# Fitting a nanobody to a secretion chaperone

An arginine sat on a loop of our target, a type III secretion system chaperone from Prosthecomicrobium hirschii, and residues from the starting nanobody's CDR1, CDR2 and framework all gathered around it.

The target sequence: MAIEDLVKELGRQMNLPLALDRQRGCRLVFDERWTVDIETAEDREDRVYLTAPIGPVPAGTGAALLREMLSANLYGRGTAGAALALDPVRNAVVVQRILPADRLDFATFQRAIEDLIDAARTWRERFAAGDGTTANAAGADPAAFEASAIRV

The starting nanobody: QVQLVESGGGLVQAGGSLRLSCAASGSLFDFSTLGWYRQAPGKQRELVAVIRGPGRLKYADSVEGRSTISSDNAKNTVYLQLSSLKPEDTAVYYCNADSGTRVGGGPGEDYWGQGTQVTVSS

Here is the predicted structure of the unmutated complex.
Amino acid sequence: MAIEDLVKELGRQMNLPLALDRQRGCRLVFDERWTVDIETAEDREDRVYLTAPIGPVPAGTGAALLREMLSANLYGRGTAGAALALDPVRNAVVVQRILPADRLDFATFQRAIEDLIDAARTWRERFAAGDGTTANAAGADPAAFEASAIRV
Amino acid sequence: QVQLVESGGGLVQAGGSLRLSCAASGSLFDFSTLGWYRQAPGKQRELVAVIRGPGRLKYADSVEGRSTISSDNAKNTVYLQLSSLKPEDTAVYYCNADSGTRVGGGPGEDYWGQGTQVTVSS
């Protein structure tokens, strides 16, 4: 399905009139005031980007938190198939999933959004819990992270 | 209930530079679009620069190469650096933050500041 059709179908299931905007993106705002961006790039229309914000880079961010983030990215196991990244424009941590746009079906698209939301909630909670000095907690284990994921 | 307050405007000579700031009373993190617009006398408000999505920036053709938009989440502030200013850049500059489509609840959030005047003299 084309990205326009996927966004329209998502809107039908949510009972919302969703569509891509002029910049070829669709921004969903959840009641907790966080955003899931669905977008394609003008120079990479062969890809769909799903992005959720985690939070600003914490003041005094230590190496332990960064190591935890990098470890979580290995095979996507600590991020439910997405990647933790630094957004240099906003100086913020995001979680992002990149999907090939050709032959993308709605079930795959919907599952990727749900997984992204679950990862974002978990990592926002992890950031709220502290400065990363407790990296030996269950949340630092990528497998433990995936086992605690819940559907939205 | 986010308030946006612009500052840093003023009178500047052509060829000069200014840095505009937009301070928010709350977190800008959850807004997907942060931008600067301007309105010259007798003209429609136009885009100057916008931050959209991670690592995505867009500039109006009229300021491309002479402007930089950035944000600082620790200070809840959006910046617009303008250089090589021209008399045509004279306008009121407005900050904007837009949260997008709200799922499962009230209307989306679209906030504008009161504006800051930039005047470029020859």
């Amino acid at each position: 399905m084309a990205i326009e059709d996927l966004v329209k179908e998502l809107g039908r299931q949510m009972n919302l009139p969703l569509a891509l905007d002029r910049q070829r993106g669709c921004r969903l705002v959840f009641d907790e005031r966080w955003t899931v961006d669905i977008e394609t790039a003008e120079d990479r229309e062969d890809r769909v980007y799903l992005t959720a914000p985690i939070g600003p880079v914490p003041a005094g961010t230590g190496a332990a938190l960064l190591r935890e983030m990098l470890s979580a990215n290995l095979y996507g196991r600590g991020t439910a198939g997405a990647a933790l990244a630094l957004d240099p424009v906003r100086n913020a941590v995001v979680v992002q999933r990149i999907l090939p746009a050709d032959r993308l079906d709605f079930a795959t698209f919907q599952r990727a959004i749900e997984d992204l939301i679950d990862a974002a909630r978990t990592w926002r909670e992890r950031f709220a819990a502290g400065d990363g000095t407790t990296a030996n907690a269950a949340g630092a284990d990528p497998a433990a992270f995936e086992a605690s994921a819940i559907r939205v | 209930q986010v308030q946006l307050v612009e500052s840093g405007g003023g009178l500047v000579q052509a060829g000069g530079s200014l840095r505009l700031s937009c301070a928010a009373s709350g977190s800008l993190f959850d807004f997907s679009t942060l931008g600067w617009y301007r309105q010259a006398p007798g003209k429609q408000r136009e885009l100057v620069a916008v931050i959209r999505g991670p690592g995505r920036l867009k500039y109006a053709d009229s300021v491309e190469g002479r402007s930089t938009i950035s944000s600082d989440n620790a200070k809840n502030t959006v910046y617009l650096q303008l250089s090589s200013l021209k008399p045509e850049d004279t306008a009121v500059y407005y900050c904007n933050a837009d949260s997008g489509t709200r799922v499962g609840g009230g209307p989306g959030e679209d906030y504008w500041g009161q504006g800051t005047q930039v005047t470029v003299s020859s």

That arginine was target R90. Nearby, CDR3 paired backbone to backbone with a strand at target R27 and V29. Every structure and every mutation's effect here was inferred from computer predictions, not measured. Numbering runs sequentially along each chain, without an antibody scheme, and residues belong to the binder unless marked as the target's. Each trial began from the best design so far, the incumbent.

## Trial 1

P54->V left the binder about as potent as the starting design in predicted binding. In CDR2, proline had rested against target T51, and valine reached target D87 and V94 as well. The wider contact brought no clear benefit, so the incumbent stayed.

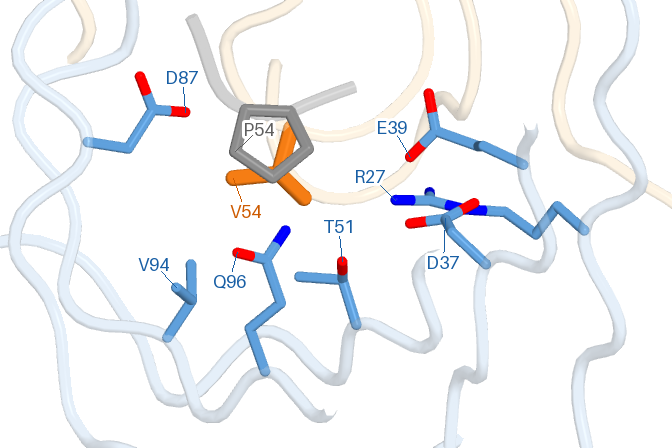
P54->V near target T51, D87 and V94, with the old side chain gray, the new one orange and target residues blue. Dashes in these pictures mark polar contacts in a single prediction; the discussion ignores those that don't recur across predictions.

## Trial 2

With F29->W/T33->N, the binder was expected to bind more tightly. In CDR1, tryptophan kept contact with target P56 and A92, traded target P53 and G55 for R90, and made a backbone hydrogen bond to target R27. Threonine had only grazed the surface, whereas asparagine hydrogen-bonded to target D21. Either mutation could have helped, and both were carried forward.

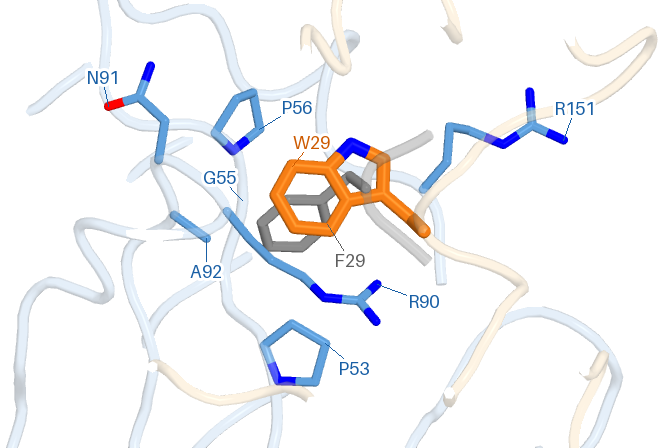
F29->W among target P53, G55, P56, R90 and A92.

## Trial 3

The binder bearing T101->V performed like the incumbent in the predictions. Both versions of this CDR3 residue lay against target L16 and L18 and kept the backbone pairing with target R27 and V29. Threonine's hydroxyl seemed dispensable, but the mutation was not retained.

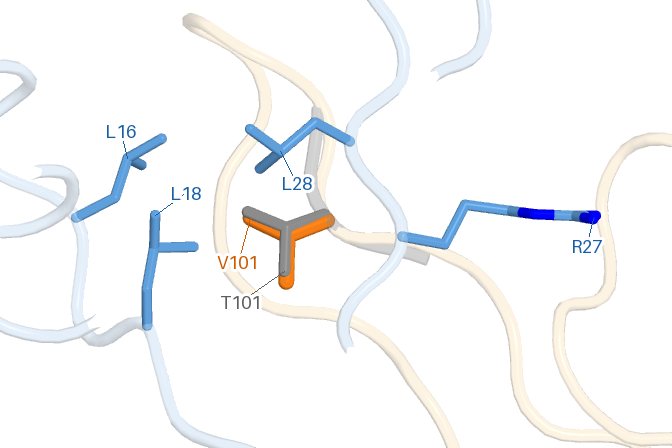
T101->V beside target L16, L18 and R27.

## Trial 4

Carrying P54->V/D98->M/T101->V, the binder formed a stronger modelled interaction than the incumbent did. In CDR3, D98 had held a negative charge close to target D21, while neutral methionine settled against target D21 and R22. V54 added contact with target D87, and V101 preserved threonine's contacts.

Each valine had made little difference alone, so relief of charge repulsion was a plausible explanation, although D98->M was never isolated. All three entered the incumbent.

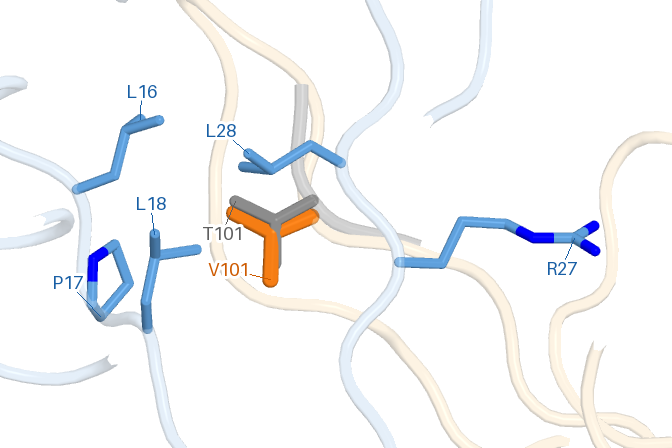
T101->V beside target L16, P17 and L18.

## Trial 5

With N96->Q swapped in, the binder ended up much like the incumbent in predicted affinity. This CDR3 asparagine had hydrogen-bonded to target R22, which the longer glutamine only brushed. A new hydrogen bond from S32 to target D21 may have compensated. Asparagine stayed.

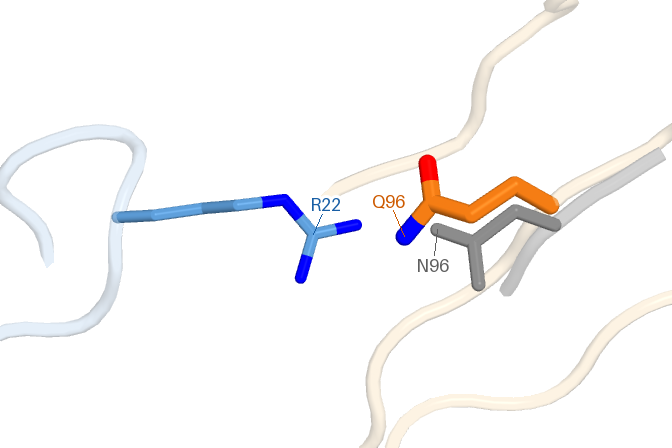
N96->Q next to target R22.

## Trial 6

D30->Y/S32->N/N33->R was predicted to render the binder far less potent at binding than the incumbent. Y30 reached target E32 and R33, and N32 lay against target R27 as serine had. But the arginine at binder position 33 lost the hydrogen bond to target D21 and scarcely met target Q23, while W29 lost contact with target R90. The bulkier CDR1 may have fitted poorly, and the set was dropped.

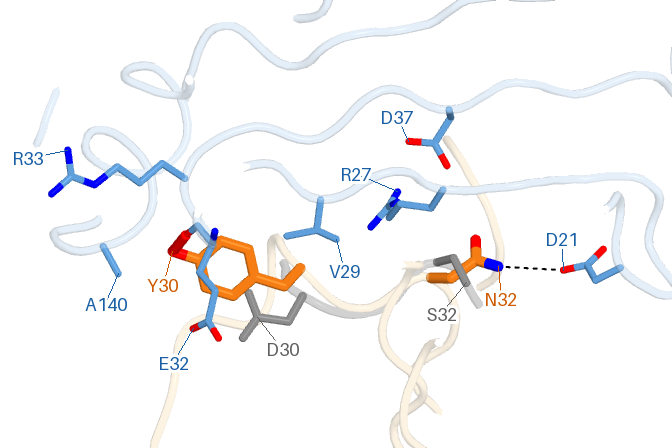
D30->Y/S32->N near target D21, R27, E32 and R33.

## Trial 7

With N33->M/L34->K, the binder was expected to bind less tightly. Methionine touched target R22 and Q23 but gave up the hydrogen bond to target D21, and lysine found no lasting partner. The backbones of L28 and F31 also lost their hydrogen bonds to target R90, suggesting a disturbance along CDR1. Neither mutation was kept.

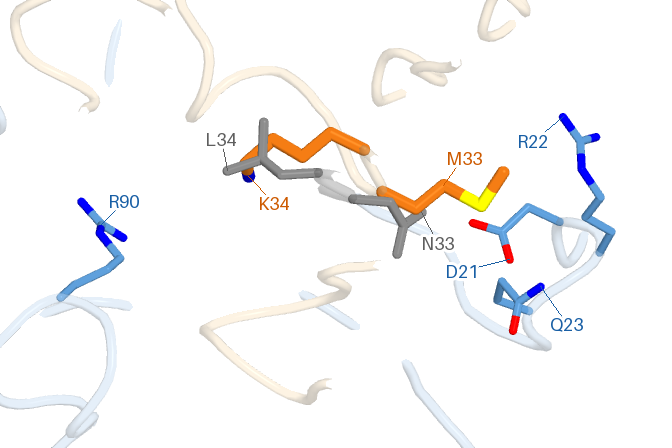
N33->M/L34->K near target D21, R22, Q23 and R90.

## Trial 8

The binder bearing L57->I was computed to perform like the incumbent. Either isomer gave CDR2 a hydrophobic contact with target V89, so the branching seemed to matter little. Leucine remained.

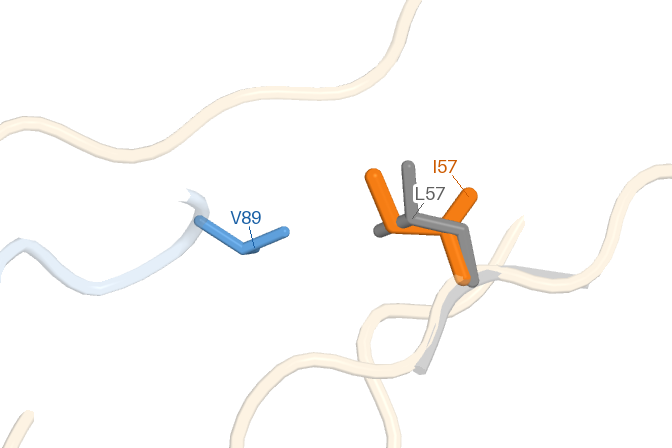
L57->I beside target V89.

## Trial 9

Carrying R56->K/G100->R, the binder had a far weaker predicted interaction than the incumbent. R56 in CDR2 had formed a salt bridge with target E39 and a hydrogen bond to the backbone of target T40. G100 in CDR3 had skimmed target R27 and V29.

The variant could not be placed reliably, so no new contacts explained the result. A bulky positive side chain near target R27 was one suspect, and losing arginine's hydrogen-bonding geometry at position 56 was another. The incumbent stood.

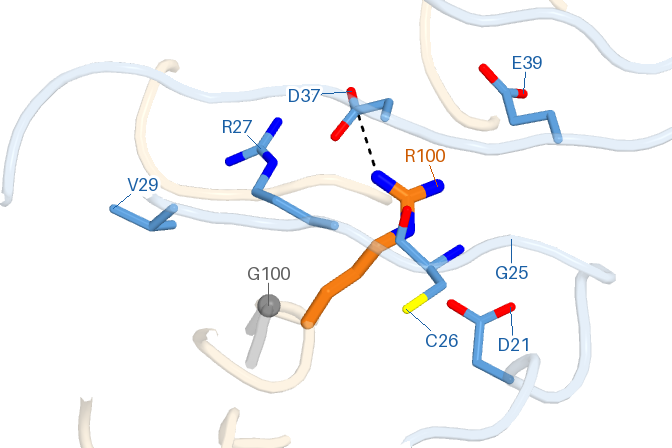
G100->R near target D21, R27 and V29.

## Trial 10

Swapping in L28->Y/G100->V gave a weaker predicted binder. Valine leaned on target R27 and V29 more than glycine had, and tyrosine lay against target R90. However, the backbone hydrogen bonds from positions 28 and 31 to that arginine disappeared. The added packing apparently did not repay the losses, and the pair was discarded.

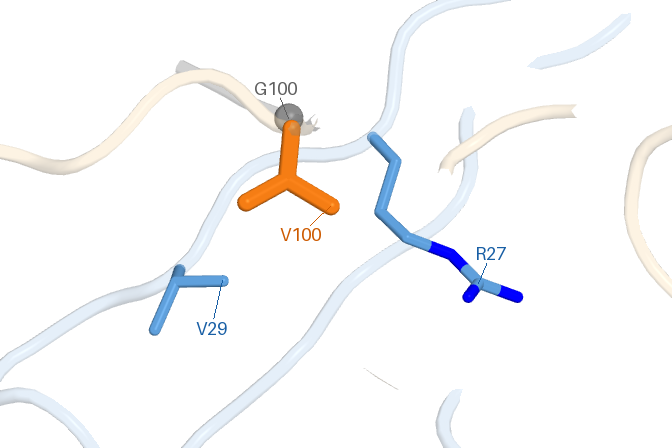
G100->V beside target R27 and V29.

## Trial 11

R52->A made the binder more potent than the incumbent in predicted binding. This CDR2 arginine had formed a salt bridge with target E42 and a hydrogen bond to the backbone of target Q23. Alanine merely touched target Q23, but R56 took over the hydrogen bond and added packing against target E39.

Perhaps trimming one arginine let its neighbor settle better. Exposed salt bridges often contribute little, since water competes for both charges. A52 joined the incumbent.

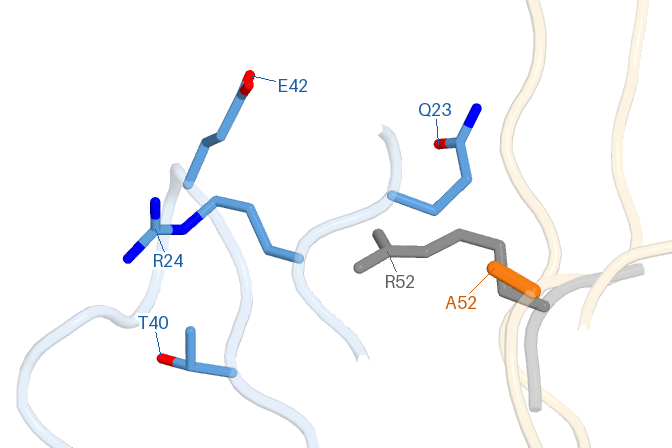
R52->A near target Q23, T40 and E42.

## Trial 12

With S27->T/S32->L/N33->K, the binder was expected to hold the target less tightly. Position 27 stayed clear of the interface, leucine added contact with target D37, and lysine replaced the hydrogen bond to target D21 with a salt bridge. Over in CDR2, though, G53 lost its hydrogen bond to target R90, as did R56 to target T40. Gains in one loop may have cost the other, and the incumbent was unchanged.

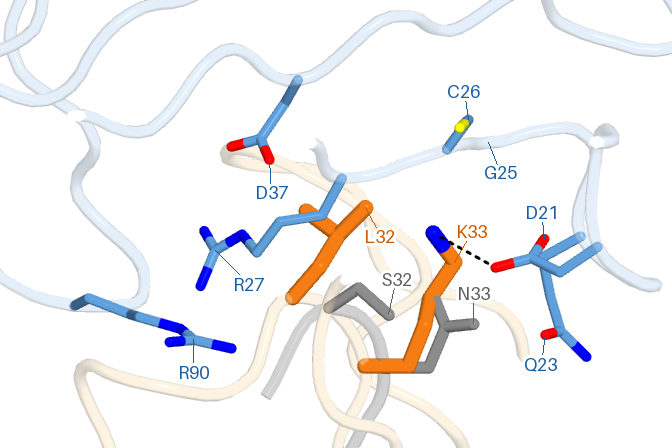
S32->L/N33->K among target D21, Q23, R27, D37 and R90.

## Trial 13

The binder bearing D30->Y/S32->D/N96->H underperformed the incumbent in the predictions. Tyrosine again reached target E32, but D32 brought a negative charge near target D21. Histidine lost asparagine's hydrogen bond to target R22, and D110 lost its salt bridge to the same residue. Repulsion and lost polar contacts could both have contributed. The set was dropped.

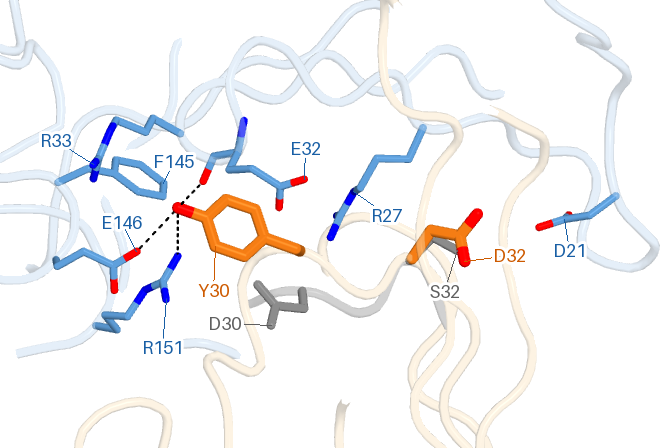
D30->Y/S32->D near target D21, R27 and E32.

## Trial 14

Carrying V54->D/G100->L, the binder formed a far weaker modelled interaction than the incumbent. No dependable arrangement emerged, leaving only the old contacts to reason from. V54 had nestled against target D37, T51 and D87, where aspartate would probably meet repulsion. Leucine might also have crowded the space glycine occupied. Both mutations were rejected.

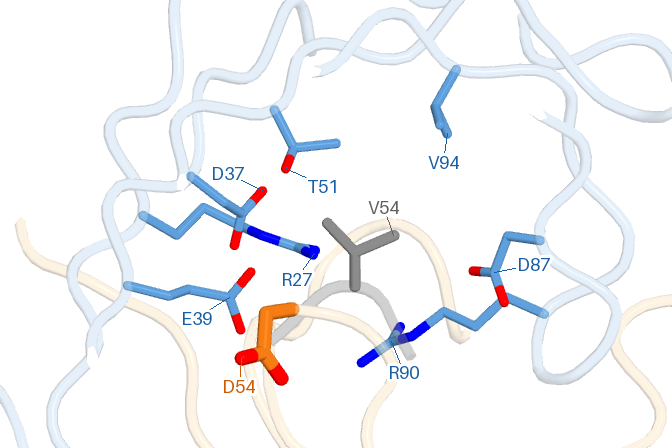
V54->D, laid onto the earlier design's pose, near target D37, T51 and D87.

## Trial 15

With S27->D swapped in, the binder was predicted to bind much like the incumbent. Neither side chain made a persistent target contact from this CDR1 position, which probably explained the indifference. Serine stayed.

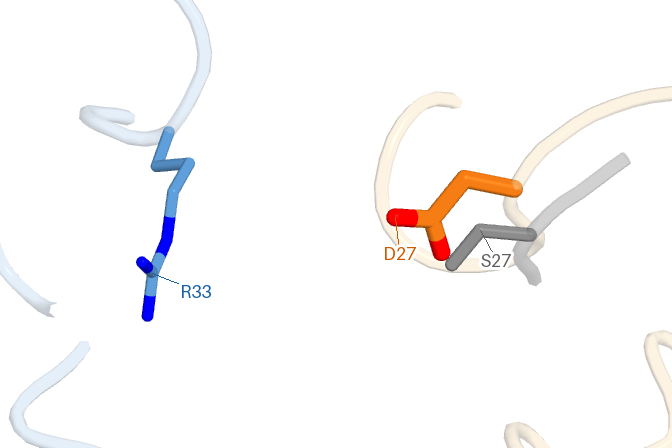
S27->D shown with target R33.

## What this target wanted

The best design came from trial 11 and carried F29->W/T33->N/R52->A/P54->V/D98->M/T101->V. Its predicted binding was far better than the starting design's, and its interface was modelled with confidence.

The final sequence: QVQLVESGGGLVQAGGSLRLSCAASGSLWDFSNLGWYRQAPGKQRELVAVIAGVGRLKYADSVEGRSTISSDNAKNTVYLQLSSLKPEDTAVYYCNAMSGVRVGGGPGEDYWGQGTQVTVSS

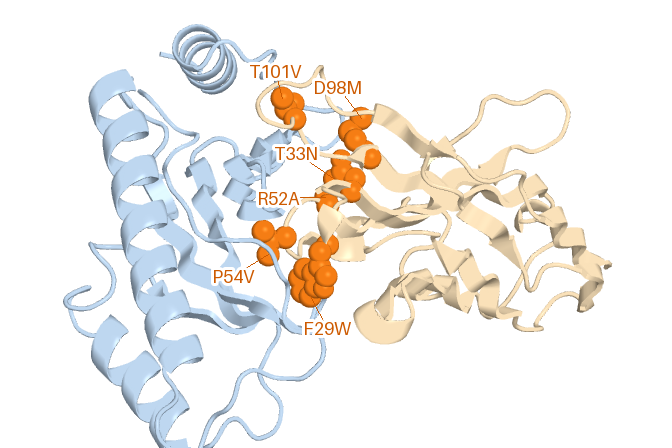
The final complex, with the target pale blue, the binder pale orange and side chains that differ from the start as orange spheres.

The predictions favored an interface built on backbone hydrogen bonds: L28, F31, G53 and V54 held target R90, while V101 and V103 paired with the target strand containing V29. Around these, the preferred design had tryptophan at 29 against target A92, asparagine at 33 bonded to target D21, and uncharged methionine at 98 beside that same acid. It combined a small residue at 52 with arginine at 56 facing target E39. There was room for proline or valine at 54, leucine or isoleucine at 57, either amide at 96, and threonine or valine at 101.

The predictions disfavored designs that placed acids at 32, 54 or 98 near the target's own, enlarged G100, or gave position 33 a long side chain. Those warnings came from combined mutations, so each remained an inference. Overall, the favored designs preserved the hydrogen bonds around target R90, and extra local contacts were no guarantee of better predicted binding.